Student: The target is a MarR-type helix-turn-helix protein, and the design is a 72-residue minibinder.

Target: MPDTSPPELKLETQLCFSVYSAAHAFAQAYKQHLEPMGLTYPQYLVMLLLWDQDGRSVNALGQPLHLDSGTLTPLLKRMEKAGFVTRQRDAHDERITRIYLTPHGKSLQDKARAIPEALLCASGLNLDSLFDLRDQLTEVGRSLREK

Starting design: SKEQIDEVEEAAFWHQQRYNLPMAMVNQAGGDSKEGKKMKKFLRKLHKKGQKEFLARMEYLEALEAAAAANQ

Predicted structure:
């Protein structure tokens, strides 16, 4: 009888690799929609946060994206140079840098409205399954980062 | 080119994501121990080295683009 690996050691059972592979597939799928808007995928994630709440501090952007300032600051500088955002010191605490949408950055929200439906269709999931998957992955990520 | 610059930015983003998981695993396995603290220091050093390399590559590509525009 041929020997096979135990189920817990087969590649197809490895949740970590499935998540990794799916994340890259999502990023690639977004690229075709983002290129006409002039956005990279990481820039799009920042824009999502700013469209939801403009004027977020650098720290308030970094925490949900799991990015430190060494990665986030160069990204934001490029976004400012491209005309999507401005960076300003907080009026009450000069140690805080806040990120504001420009009029151009604000206008991109309307173009982005089609992207969630396109990605839902491409994923093969219905809306309820998508939200369940999102919630489970968010909770797994939170648990792994905490102790 | 802009494509090259975008690719470096995206690579830096994924570099951060690849660092986050090993750091979390060390914390979960007793990151306050002597061994855990050594591993976290090593991971931070690798992460910072990678960040510096991506930033330097970005700056190099941006300088090339600026020089090309000036010679137009």

How does the binder sit?

Tutor: Its first helix lies across the target, with E9 forming a salt bridge to target R78, F13 against target Y41, P42, L45 and L67, and W14 against target A23, H24, A27 and Y41. Its second helix reaches target D68 through H47 and Q51. All structures and effects on binding here are computed from a model's assessment of the interface, not measured.

Student: What do the binder mutations Q28N, H47Q and Q51R do?

Tutor: The design ranks lower. N28 gains hydrogen bonds to the target backbone, and R51 a salt bridge to target D68. However, the hydrogen bonds from binder positions 16, 47 and 51 to D68 disappear, which may outweigh those gains.

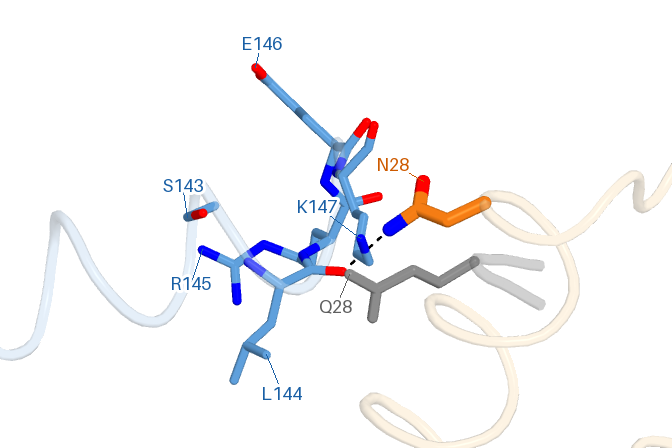
Q28N beside target residues 143 to 147, with the old side chain gray, the new one orange and the target blue. Throughout, dashed lines are the polar contacts of just the one model drawn; the text follows the consensus of the predictions, so the two can differ.

Student: What about W14F, Q16A and L21F?

Tutor: That is inferior by the score, and the model cannot place the binder reliably. Alanine cannot replace Q16's side-chain hydrogen bonding, and phenylalanine is smaller than tryptophan, but the cause is uncertain.

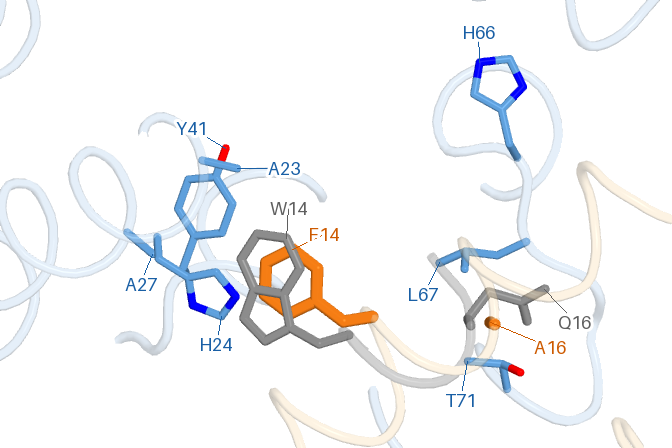
Q16A and W14F with target A23, H24, A27, Y41, L67 and T71.

Student: And N27I with E62K?

Tutor: It ranks lower. Either residue at 27 only grazes target K147. E62K removes a salt bridge to target R78 by reversing the charge, a plausible cost despite new contacts with target C16 and Y20.

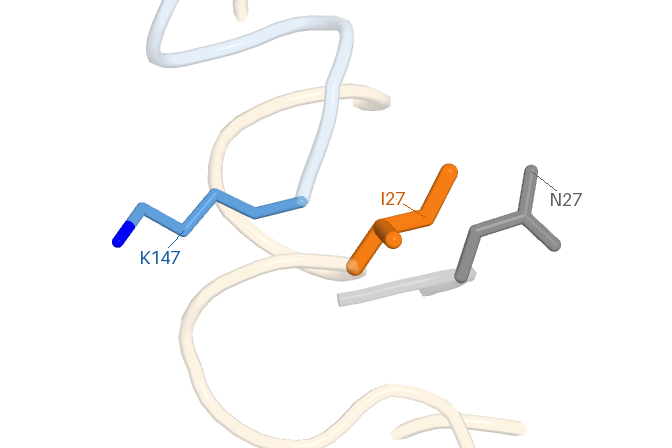
N27I near target K147.

Student: How do A12M and Q28R fare?

Tutor: This design is superior by the score and becomes the parent. The longer M12 rests against target T71, which alanine hardly reached. R28 leaves target K147 to hydrogen-bond with the backbone of S143 and lean on L144. Either mutation could be responsible.

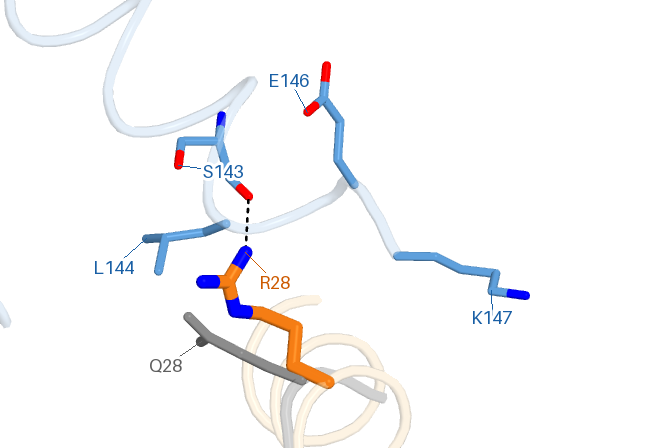
Q28R with target S143, L144, E146 and K147.

Student: Suppose that parent takes W14F and R28Y.

Tutor: It then ranks lower. F14 keeps target A23, H24 and A27 but misses Y41. Y28 lies against target K147, giving up the arginine's hold on S143 and L144. Both losses may matter.

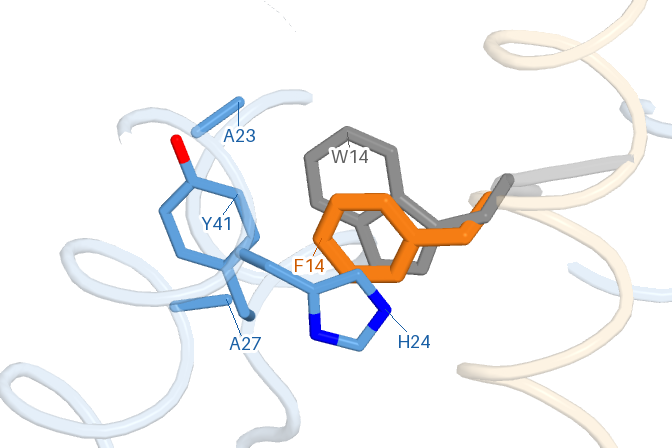
W14F with target A23, H24, A27 and Y41.

Student: What happens with E9Q, W14L and L55V?

Tutor: The design is far inferior by the score. Neutral Q9 loses the salt bridge to target R78 and the hydrogen bonds to T40 and Q43. L14 makes no lasting contact, and the shorter V55 scarcely reaches target P74. New salt bridges from binder E65 apparently cannot compensate.

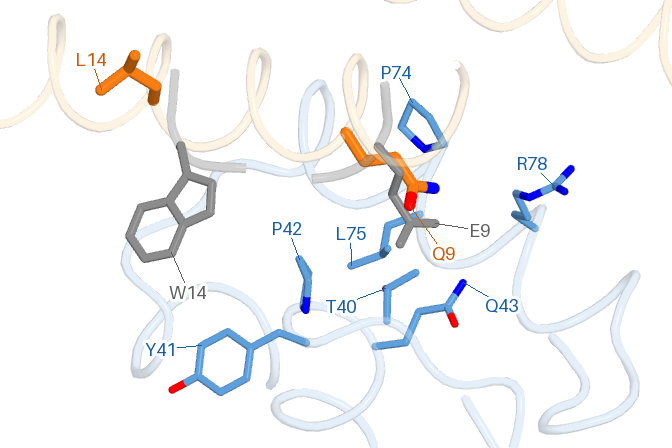
E9Q and W14L with target T40, Y41, Q43, L75 and R78.

Student: And two histidines, W14H and Q16H?

Tutor: They rank far lower. H16 still hydrogen-bonds to target T71, while H14 has no stable contact. That suggests a small polar ring cannot cover the surface tryptophan did, though neither mutation is isolated.

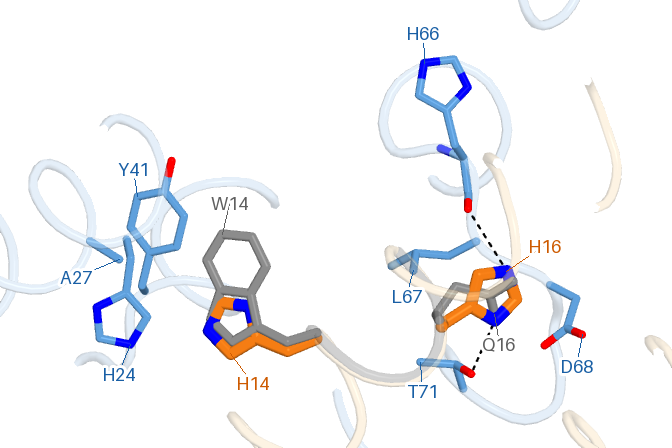
Q16H and W14H with target H24, A27, Y41, H66, D68 and T71.

Student: What about W14F, N20K and Q51R?

Tutor: Far inferior by the score, with no dependable placement. In the parent, N20 hydrogen-bonds to the backbone of target H66, and Q51 to target D68 and T71. Long, positive side chains may fit these spots poorly, but W14 changes too.

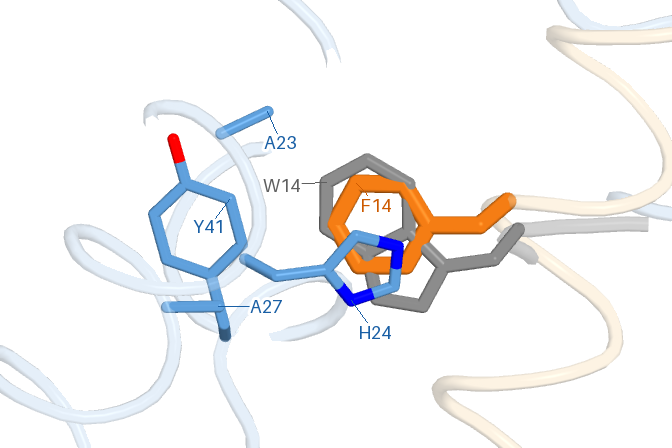
W14F beside target A23, H24, A27 and Y41.

Student: How do E10Q, F13Q and Q17R compare?

Tutor: They rank far lower, and the binder's position is again uncertain. The parent's E10 pairs with target K31, F13 covers a largely hydrophobic patch, and Q17 bonds to the backbone of target L65. Removing that charge and that aromatic ring could both hurt.

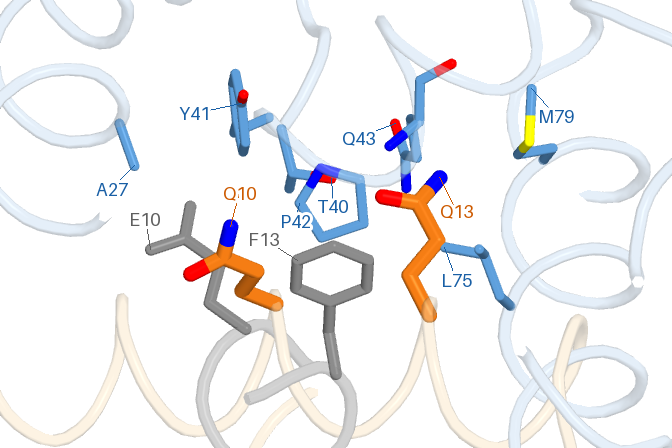
F13Q and E10Q, overlaid on the parent's pose, with target T40, Y41, P42 and Q43.

Student: What does H47F do alone?

Tutor: It ranks higher and becomes the parent. A hydrogen bond to target D68 gives way to a phenyl ring lying against that residue. Since Q47 hardly reached D68, close packing may be what counts here, even beside a charged residue.

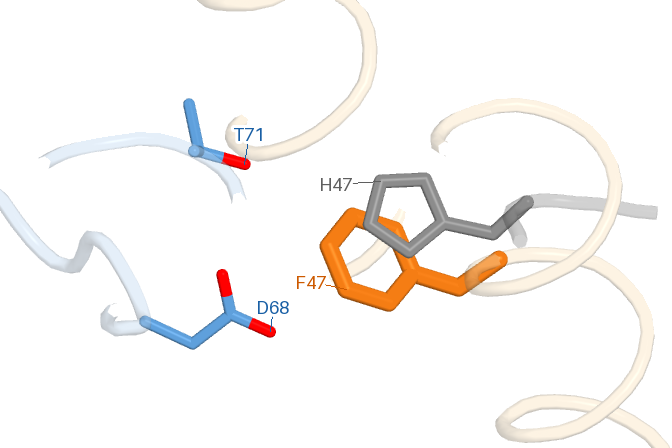
H47F with target D68 and T71.

Student: Then M12L with Q17M?

Tutor: The ranking is essentially unchanged, so the parent stays. L12 meets target T71 as methionine did. M17 gives up the hydrogen bond to the backbone of target L65 and only brushes that region, suggesting the bond is dispensable.

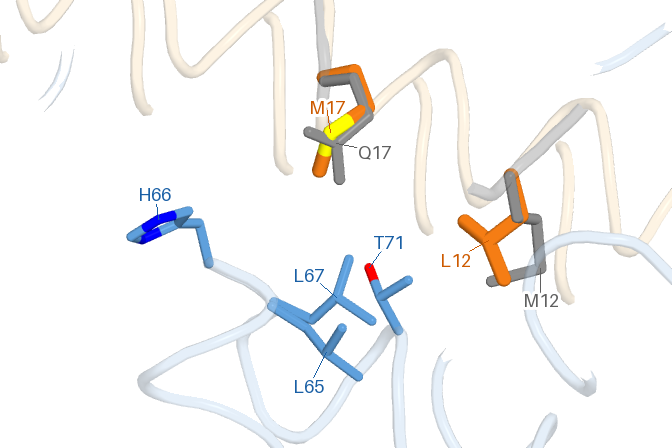
Q17M and M12L near target L65, H66, L67 and T71, with the parent overlaid on the new pose.

Student: And Q17M with L21M?

Tutor: About level by the score. M17 again loses the hydrogen bond, while M21 reaches target C16 and L144, where leucine had no lasting contact. The effects may be small or may cancel.

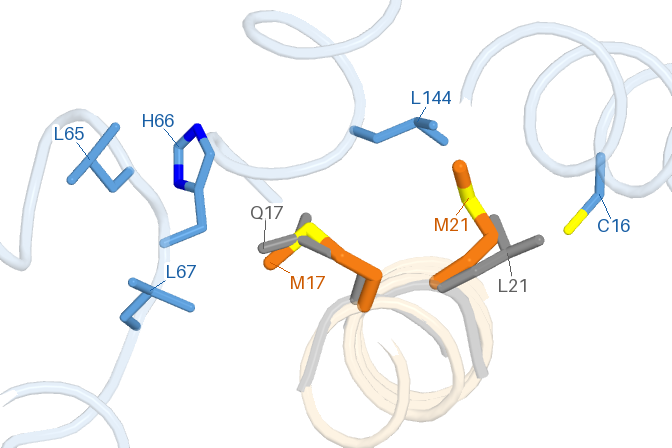
Q17M and L21M near target C16, L65, H66, L67 and L144, with the parent overlaid on the new pose.

Student: What about Q17M, P22A and R28Q?

Tutor: Superior by the score, and this becomes the parent. Q28 settles against target L144, whereas R28 had been only skimming E146. M17 remains peripheral. Binder R18 and L21 gain contact with target Y20 and C16, although W14 loses Y41. Position 22 makes no steady contact either way, but replacing proline may regularize the helix. No mutation can take sole credit.

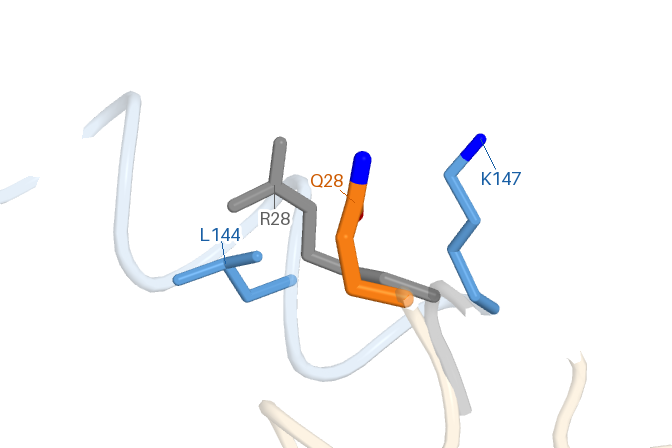
R28Q with target L144 and K147, the previous parent overlaid on the new pose.

Student: How do M12L and A69K do on this parent?

Tutor: They rank about the same. L12 sits against target T71, which M12 now only grazes, and position 69 stays clear of the target with either side chain.

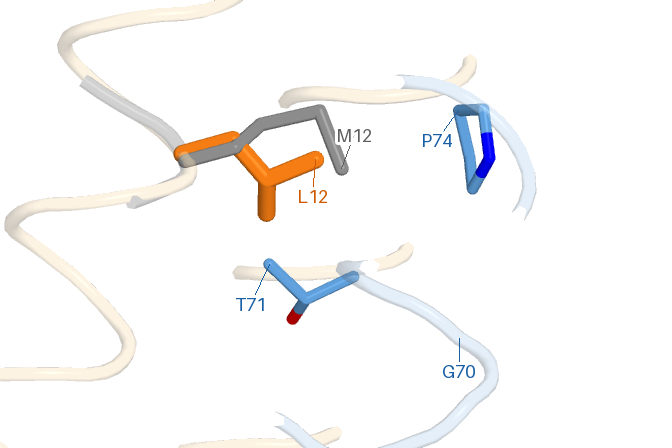
M12L with target G70, T71 and P74.

Student: And M12L with L21M?

Tutor: The score is much the same. L12 meets target T71, and M21 extends from target C16 to Y20. The added contact brings no clear predicted gain.

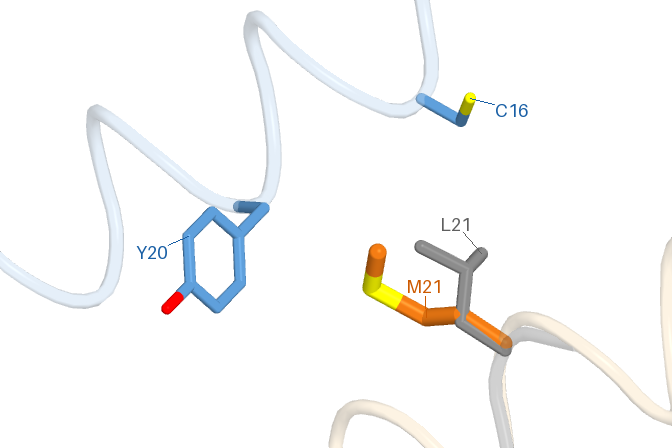
L21M with target C16 and Y20.

Student: What if E65D joins M12L and L21M?

Tutor: That also ties with the parent. L12 and M21 make the same contacts, and neither acid at binder position 65 engages the target. Binder M58 slips off target R78 without obvious cost.

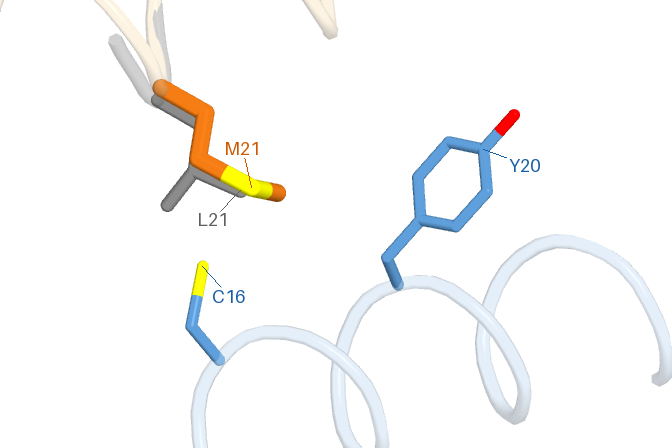
L21M beside target C16 and Y20.

Student: What comes of Q16W, N27Q and Q51N?

Tutor: The design ranks far lower. Bulky W16 contacts target H66, L67 and D68 but loses the hydrogen bonds to D68 and T71, as does the shorter N51. Q27 gains contact with target K147, yet binder F47 leaves D68, and binder I5 and D6 lose their hold on R78. The whole binder may have shifted.

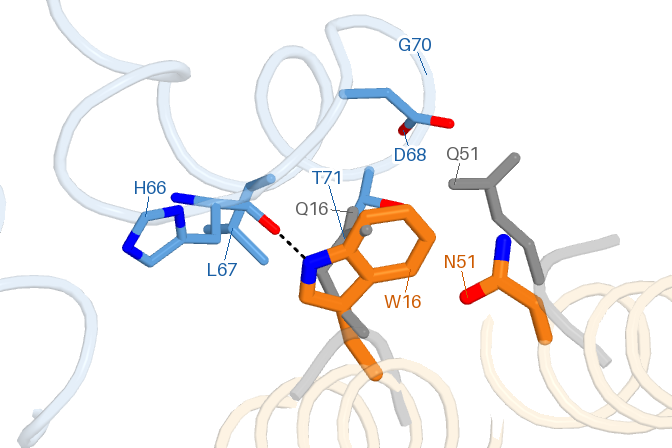
Q16W and Q51N with target H66, L67, D68, G70 and T71.

Student: And M12L by itself?

Tutor: It ranks about even with the parent. Leucine meets target T71 more closely, but the two hydrophobic side chains seem interchangeable here.

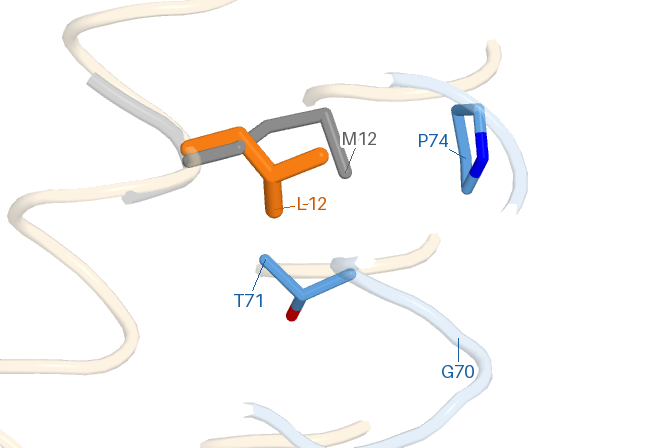
M12L beside target G70, T71 and P74.

Student: Which design is best overall?

Tutor: The parent carrying A12M, Q17M, P22A and H47F, with position 28 back at glutamine. It ranks far higher than the start, and its predicted interface is confident.

Final design: SKEQIDEVEEAMFWHQMRYNLAMAMVNQAGGDSKEGKKMKKFLRKLFKKGQKEFLARMEYLEALEAAAAANQ

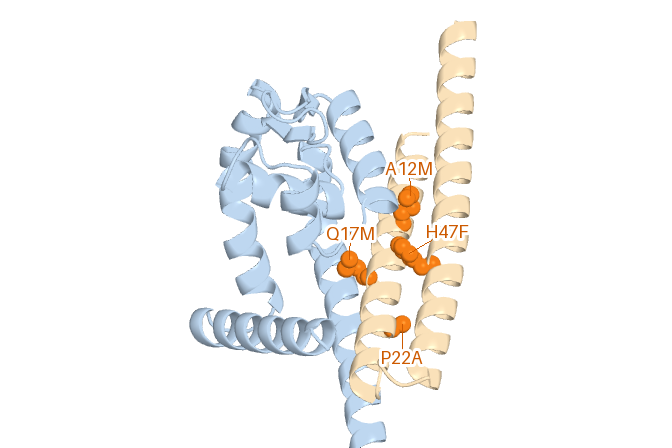
The final complex, with the target pale blue, the binder pale orange and side chains that differ from the start as orange spheres.

Student: So what does this target want from a binder?

Tutor: The predictions favor acids at binder positions 6 and 9 for target R78, and at 10 for target K31. They favor aromatic F13 on the target's Y41, P42, L45 and L67, and W14 across its A23, H24 and A27. Glutamines at binder 16 and 51 supply hydrogen bonds to target D68 and T71, with F47 lying alongside D68. Methionine or leucine serves at 12 and 21, and the best design has alanine in place of proline at 22.

The predictions argue against shrinking W14, making F13 polar, neutralizing E9, reversing the charge at 62 or disturbing the hydrogen bonds around target D68 and T71. Those warnings all come from combined mutations, so each position's share is an inference.